# Side-chain swaps in a minibinder against a stage 0 sporulation protein A homolog

The target was the stage 0 sporulation protein A homolog from *Anaerosporobacter*.

Target sequence: MLRIAICDDDQALLHSYKNRIKALFESKHVDAIIFDYTKGSKLITECKEVAFDLIFLDIDMPEMSGFDVAEKINDINADTVIIFVTNEEQLVYRSLRYSPFRFIRKAYFVAELSEAIISFLDMYLKRNKTQVFNCINGEIVAINIKDIMYIESNKHKVTVYTQKKDIVTKAKIGELEENLKDFGFIRVHIGYLINMKYIFSIEKTEIIFVNQTSVPMSRHRTEQVKTEFHKYIRSDL

Starting binder sequence: MIDSREYRRRKRQLADRYERRLRRLFPAAARGEASREQGRRLNRLRERAYFQAQRLQEQNRQYLAWVRR

The predicted pose of the binder on its target:
Amino acid sequence: MLRIAICDDDQALLHSYKNRIKALFESKHVDAIIFDYTKGSKLITECKEVAFDLIFLDIDMPEMSGFDVAEKINDINADTVIIFVTNEEQLVYRSLRYSPFRFIRKAYFVAELSEAIISFLDMYLKRNKTQVFNCINGEIVAINIKDIMYIESNKHKVTVYTQKKDIVTKAKIGELEENLKDFGFIRVHIGYLINMKYIFSIEKTEIIFVNQTSVPMSRHRTEQVKTEFHKYIRSDL
Amino acid sequence: MIDSREYRRRKRQLADRYERRLRRLFPAAARGEASREQGRRLNRLRERAYFQAQRLQEQNRQYLAWVRR
Repeated sequence: MLRIAICDDDQALLHSYKNRIKALFESKHVDAIIFDYTKGSKLITECKEVAFDLIFLDIDMPEMSGFDVAEKINDINADTVIIFVTNEEQLVYRSLRYSPFRFIRKAYFVAELSEAIISFLDMYLKRNKTQVFNCINGEIVAINIKDIMYIESNKHKVTVYTQKKDIVTKAKIGELEENLKDFGFIRVHIGYLINMKYIFSIEKTEIIFVNQTSVPMSRHRTEQVKTEFHKYIRSDL
Repeated sequence: MIDSREYRRRKRQLADRYERRLRRLFPAAARGEASREQGRRLNRLRERAYFQAQRLQEQNRQYLAWVRR
């Protein structure tokens, strides 16, 4: 279930935009709850209690601009996606300081909203994709790929290390390498497939993770691993 | 990982770089005169800036988690 906010000081416009947004998510068969706010301060307070996935945010509001609101939202939850919706088209360049996903012109709201939601859903689905594991204990477990830190193969035992709990799977590390190749995973050793999201440092013969644990890295793989990590950091994929 | 001061510095540099690039490539956008094709190209560049900013944020989040342990 997606949690969506829209914030604009114009009450009639909020109602119209909310209905349009709701219809688009329904047409994509996506469950969404839409909250509306006429004041940025109320939205900020709610962001401390509600983890919004997406916020449509007007820039020109009394008391607190949408830029000020966006800055505070980013401090509260970096995963919240912001789309600006505004008549202030001249702000398109400066808006980049607030890391917006899209900048929608109110004059073209209907046309630009559809593209923005489709693009958001493509990103959201990719970020929340799961890998299904057949565990050796007979359980079938779905793990969000973003939560997988690394995968170890040792003496025919394949262990998936996550942020919450570890599982032992029947799957082979080579199959997992192929399944996870588009999600920022790289084989650093015959027995280790790692998520580059969690790399703290690349050393001569090991990878150190952000939690300060480490795994070995084959010397023959070092140059390729560094190359792929630099590409990953640039966010070109 | 990066500390919060370095994160803010790199985020500002990223934004300034993309702002200059958007002004140069899409000068008509601020006047509401960008074509549909120009809008699509602008959105691709905005999206690149968005994802680069997200990666900086993740590096800072990792630093903050490390410090709090």

Binding was never measured; all structures and effects described here were computational predictions.

## Phe51His and Arg55Gln

Swapping Phe51His and Arg55Gln into helix 3 of the binder made predicted binding much weaker than that of the starting design, the initial baseline. His51 still lay against target Met123. Arg55, however, had packed against target Tyr232, Ile233 and Ser235 and hydrogen-bonded to the backbone there, whereas the shorter glutamine only grazed this segment. Lost reach was a plausible cause, although the swaps were not tested separately.

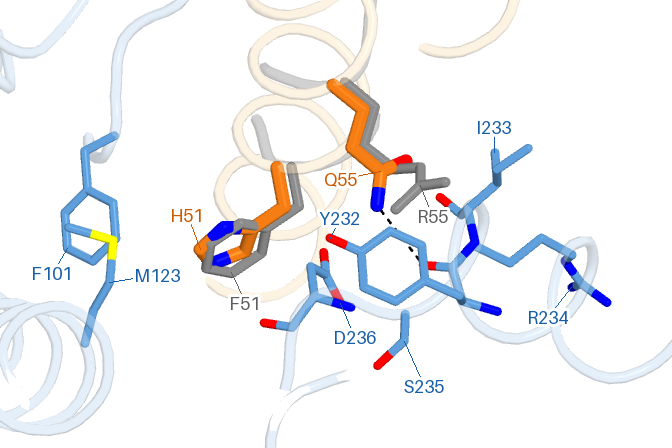
Binder swaps Phe51His and Arg55Gln, with old side chains in gray, new ones in orange and target residues, including Met123, Tyr232 and Ile233, in blue. Dashes in these pictures mark polar contacts in a single prediction; the text counts only contacts that most of the models share.

## Glu47Leu and Gln59Asn

The helix 3 mutant Glu47Leu/Gln59Asn was predicted to be strongly deleterious and could not be placed reliably on the target. Glu47 had formed a salt bridge with target Arg102, while Gln59 only brushed target Ile233. Leucine cannot pair with a charge, making the lost bridge the likelier cause.

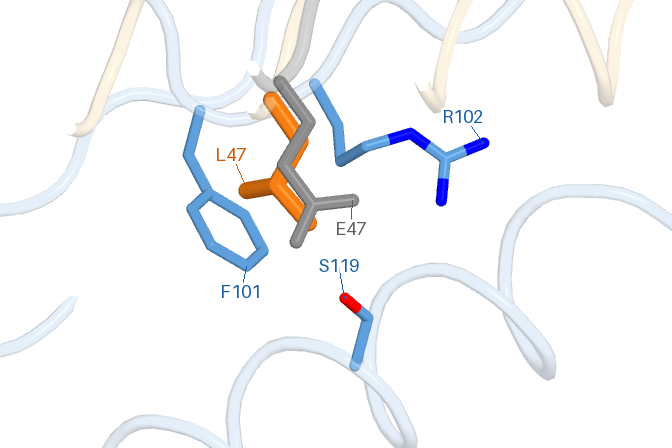
Binder Glu47Leu beside target Phe101, Arg102 and Ser119.

## Lys11Thr

Lys11Thr, in helix 1, greatly reduced predicted binding and left the binder's position uncertain. Lys11 had made only glancing contact with target Asn74, Arg97 and Ser99, so its contacts did not explain the result. Beta-branched threonine may have destabilized the helix.

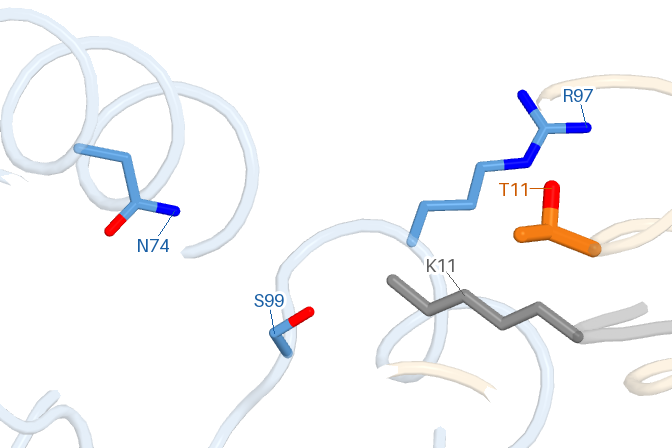
Binder Lys11Thr near target Asn74, Arg97 and Ser99.

## Glu19Met and Asn43Ile

With Glu19Met in helix 1 and Asn43Ile in helix 3, predicted binding was far weaker, and no dependable complex emerged. Glu19 had packed against target Tyr93 and Arg94 and formed a salt bridge with target Arg97; Asn43 had rested on target Arg102. Both swaps put nonpolar groups beside arginines, but their effects could not be separated.

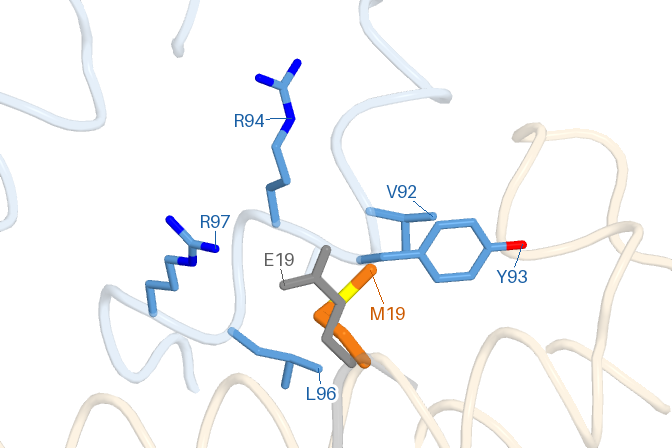
Binder Glu19Met, superimposed on the baseline pose, with target Tyr93, Arg94 and Arg97.

## Tyr50Gln

The helix 3 swap Tyr50Gln was predicted to be highly deleterious, yielding no well-defined binding mode. The tyrosine ring had lain against target Phe101 and Met123. A smaller, polar glutamine was probably a poor cover for this hydrophobic patch, and the starting design remained the baseline.

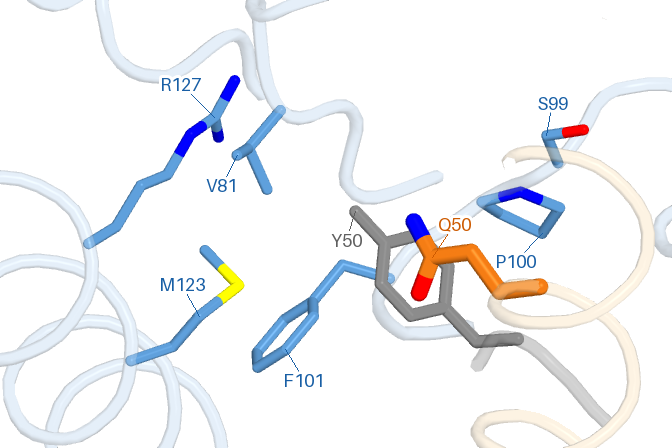
Binder Tyr50Gln with target Pro100, Phe101 and Met123.

## Ser35Thr and Gly39Met

Predicted binding was improved by Ser35Thr, in the loop before helix 3, together with Gly39Met in that helix. Neither original residue had touched the target consistently. Met39 now packed against target Arg105, which Thr35 also grazed. Elsewhere, binder Tyr18 met target Leu96, and hydrogen bonds appeared between the binder's Ala34 backbone and target Arg105, and between binder Asn43 and the target's Phe103 backbone.

Methionine may have filled empty space along the arginine's aliphatic stem, although its contribution was not isolated. Both swaps entered the baseline.

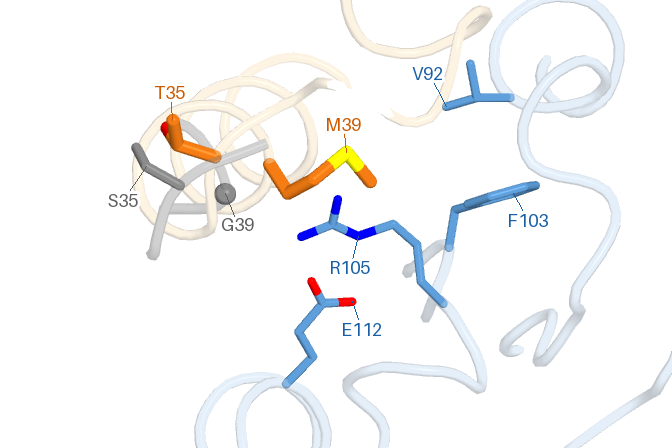
Binder Ser35Thr and Gly39Met near target Phe103 and Arg105.

## Arg23Tyr and Ala30Trp

Arg23Tyr in helix 1 and Ala30Trp in helix 2 were jointly predicted to be neutral and were not retained. Both positions still packed against target Tyr93, and position 30 still met target Gln90. A backbone hydrogen bond to that tyrosine appeared at binder Trp30 and disappeared at Pro27. The larger rings apparently added little to existing packing.

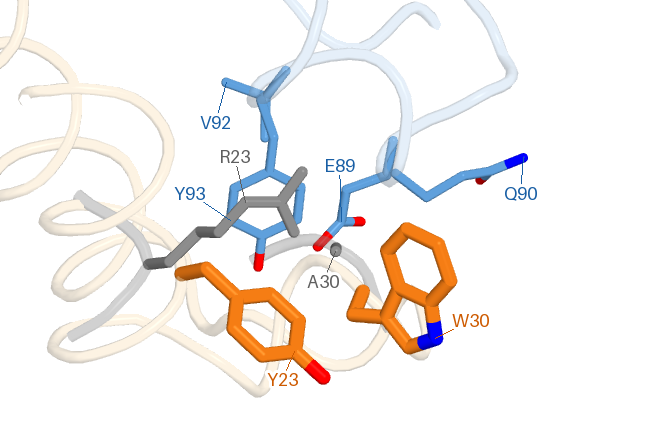
Binder Arg23Tyr and Ala30Trp around target Gln90 and Tyr93.

## Glu19Phe and Arg23Ile

Combining Glu19Phe and Arg23Ile in helix 1 sharply reduced predicted binding, with no trustworthy placement of the binder. Both original residues had contacted target Tyr93, and Glu19 had paired with target Arg97. Bulky hydrophobic groups on successive turns may have suited this partly charged surface poorly.

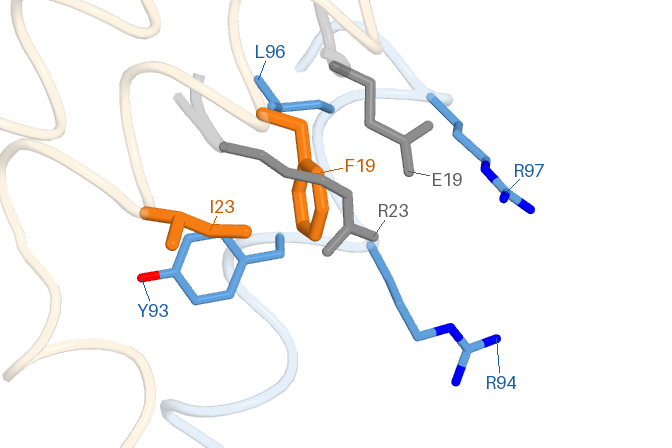
Binder Glu19Phe and Arg23Ile beside target Tyr93 and Arg97.

## Glu19Gly

Glu19Gly alone left predicted binding essentially unchanged and was not adopted. Glycine lost the salt bridge to target Arg97 and only skimmed target Tyr93 and Leu96, but binder Asp16 took over the pairing with the arginine. The Glu19 bridge thus seemed replaceable, suggesting that the earlier mutants at this position suffered from hydrophobic bulk or from their accompanying swaps.

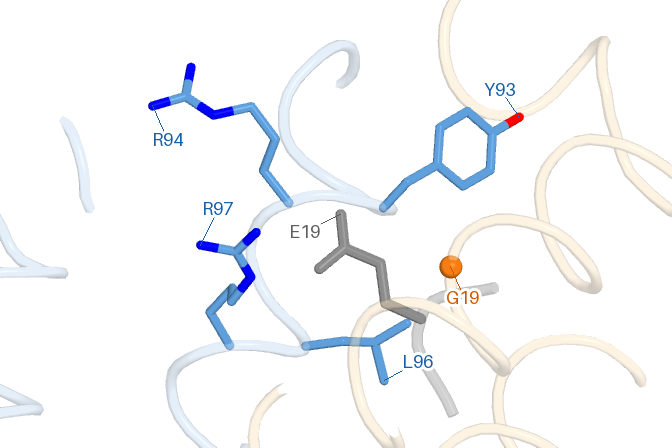
Binder Glu19Gly with target Tyr93, Leu96 and Arg97.

## Pro27Leu and Gln54His

Pro27Leu in helix 2, paired with Gln54His in helix 3, was predicted to be severely deleterious, leaving the complex unresolved. The Pro27 backbone had hydrogen-bonded to target Tyr93, and Gln54 to target Arg127. Removing proline may have loosened the turn into helix 2, although histidine could also have been responsible.

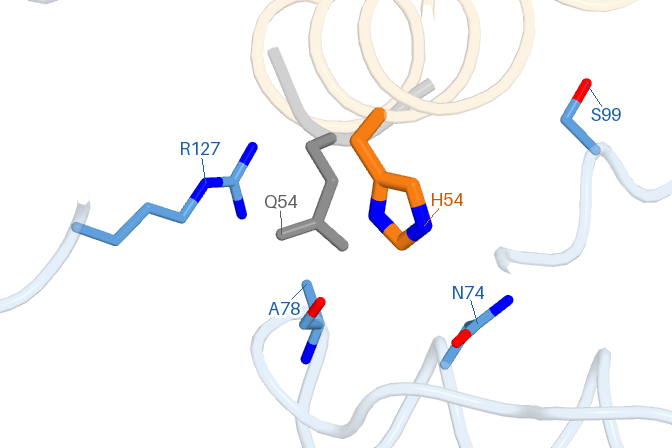
Binder Gln54His near target Ala78 and Arg127.

## Arg23Met and Met39Leu

The mutant carrying Arg23Met and Met39Leu had much weaker predicted binding and no reliable docked arrangement. Arg23 had lain against target Tyr93, and Met39 against target Arg105. Branched leucine might have lacked methionine's reach, but the loss of charge at binder position 23 offered another explanation.

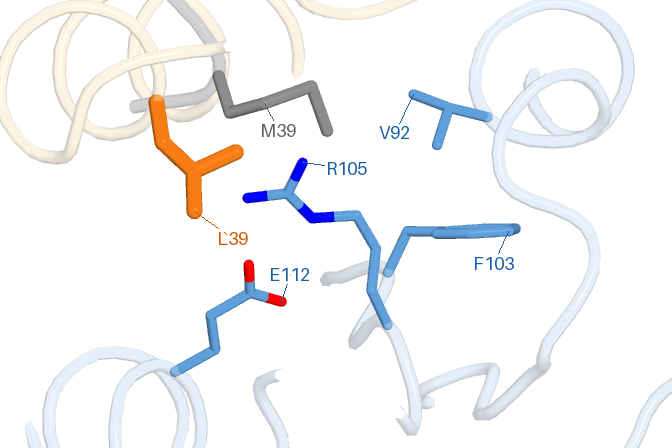
Binder Met39Leu beside target Phe103 and Arg105.

## Arg48Gln

Arg48Gln, in helix 3, was predicted to be neutral, and the baseline was kept. Arginine had formed a salt bridge with target Asp236, whereas glutamine made no persistent contact. This ion pair with the target's terminal loop appeared to contribute little.

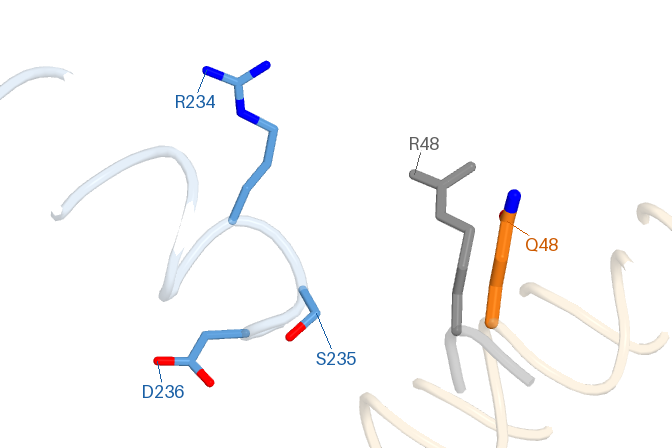
Binder Arg48Gln near target Ser235 and Asp236.

## Leu42Asp and Gln54Arg

Predicted binding was about the same with the helix 3 swaps Leu42Asp and Gln54Arg, which were not carried forward. Packing against target Val92 dwindled to a light touch with Asp42. Arg54 exchanged the hydrogen bond to target Arg127 for a salt bridge with target Asp79, while sitting close to the former's positive charge. Gains and losses may have cancelled.

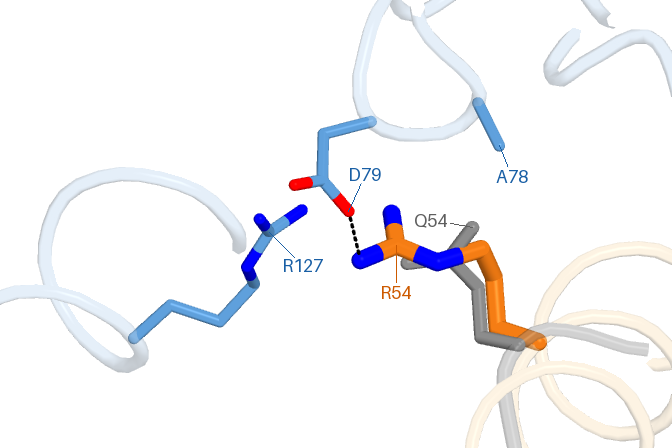
Binder Gln54Arg with target Ala78, Asp79 and Arg127.

## Tyr50Phe and Gln52Val

The helix 3 pair Tyr50Phe and Gln52Val was predicted to be neutral and was set aside. Phe50 preserved the packing against target Phe101 and Met123 and added target Val81, while Val52 gave up faint contacts with target Arg234 and Ser235. Taken with Tyr50Gln, this suggested that position 50 depended on its ring rather than its hydroxyl.

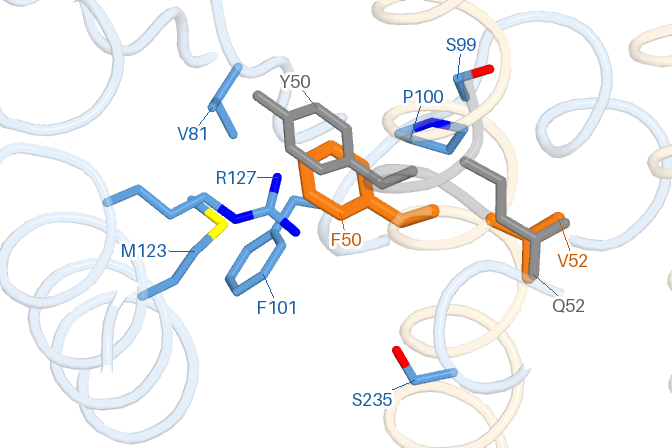
Binder Tyr50Phe and Gln52Val with target Val81, Phe101, Met123 and Ser235.

## Leu42Arg

Leu42Arg greatly weakened predicted binding, and the binder had no convincing orientation. Leucine had packed against target Val92. Because aspartate had been tolerated here, at least alongside Gln54Arg, lost hydrophobicity seemed an insufficient explanation. Arginine's length or positive charge was more probably at fault.

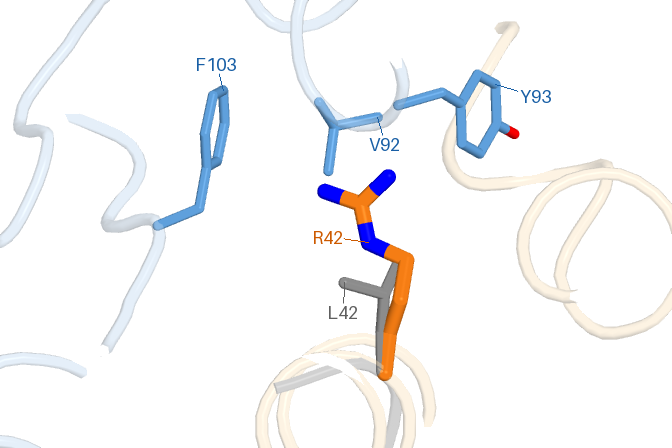
Binder Leu42Arg, superimposed on the baseline pose, with target Val92, Tyr93 and Phe103.

## Arg36Pro

Arg36Pro left predicted binding effectively unchanged and was not kept. Proline maintained the contact with target Ala111 and also met target Tyr108. Position 36 lay at the start of helix 3, where proline is usually accommodated, which probably accounted for the tolerance.

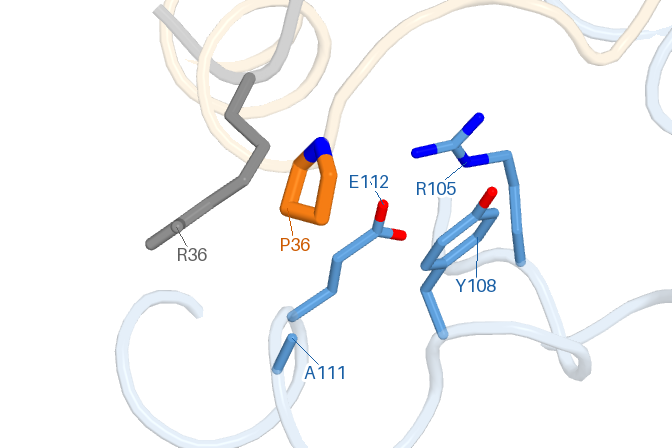
Binder Arg36Pro beside target Tyr108 and Ala111.

## Arg36Leu and Gln54Met

Together, Arg36Leu and Gln54Met were predicted to be beneficial, and both joined the baseline. Where Arg36 had packed only against target Ala111, leucine also covered target Tyr108 and Glu112. Met54 lost the hydrogen bond to target Arg127 and lightly touched target Ala78 and Ser99. Binder Arg48 and Arg55 gained hydrogen bonds to the target's terminal loop. Broader nonpolar packing at position 36 was a plausible source of the gain, but neither swap was tested alone.

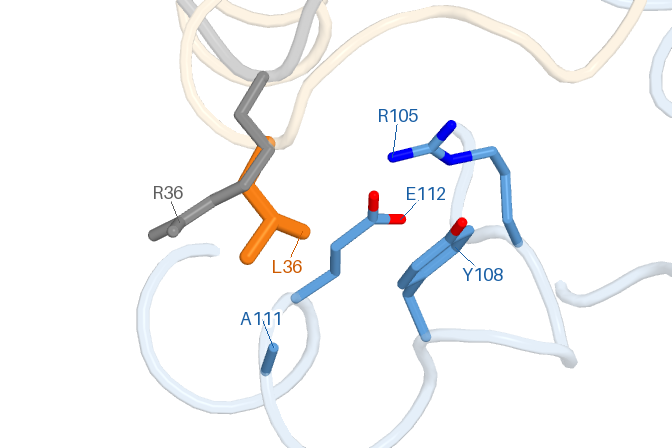
Binder Arg36Leu with target Tyr108, Ala111 and Glu112.

## Arg46Met

Predicted binding was stronger with the single helix 3 swap Arg46Met, which was retained. Arginine had hydrogen-bonded to the target's Ser95 and Val92 backbone while packing against target Leu96, Pro100 and Arg102. Methionine gave up those bonds, kept the packing and extended it to target Phe101 and Phe103. The backbones of binder Glu33 and Ala34 also gained hydrogen bonds to target Glu89, although binder Pro27, Arg48 and Arg55 lost hydrogen bonds to the target.

A flexible, uncharged side chain probably suited this largely hydrophobic site better than a positive charge held beside target Arg102.

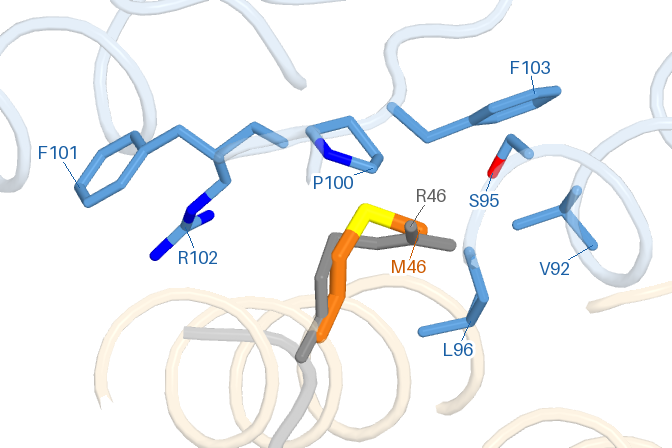
Binder Arg46Met among target Leu96, Pro100, Phe101, Arg102 and Phe103.

## The design combining Ser35Thr, Arg36Leu, Gly39Met, Arg46Met and Gln54Met

The best design overall carried these five swaps. Its interface was modelled with confidence, and its predicted binding was far stronger than that of the starting design.

Final binder sequence: MIDSREYRRRKRQLADRYERRLRRLFPAAARGEATLEQMRRLNRLMERAYFQAMRLQEQNRQYLAWVRR

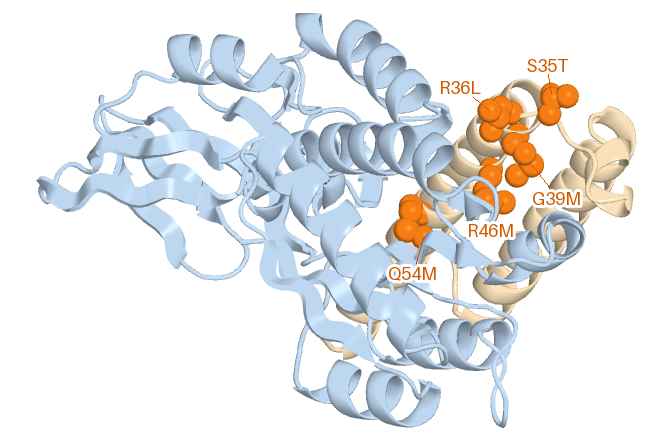
The whole final complex, with the target in pale blue, the binder in pale orange and side chains that differ from the start as orange spheres.

The predictions favored a binder whose helix 3 presented nonpolar side chains along the target surface. The clearest cases were methionine at position 46, against target Leu96 and Pro100 to Phe103, and an aromatic ring at position 50, against target Phe101 and Met123. Leucine at 36, beside target Tyr108 and Ala111, and methionine at 39, along target Arg105, were also favored, though only as members of paired swaps.

Polar contacts flanked this packing. Binder Glu47 paired with target Arg102, and binder Asn43 hydrogen-bonded to the target's Phe103 backbone; double mutants that made either hydrophobic were strongly disfavored. Binder Leu22, Arg23, Ala29 and Ala30 surrounded target Tyr93, while an acidic residue, either binder Glu19 or Asp16, could partner target Arg97. By contrast, the salt bridge from binder Arg48 and the hydrogen bond from binder Gln54 appeared dispensable.

Within the binder, the predictions argued directly against threonine at 11, arginine at 42 and glutamine at 50. Less certainly, because the swaps came in pairs, they favored keeping Pro27, Phe51 and Arg55 and avoiding large hydrophobic side chains at position 19.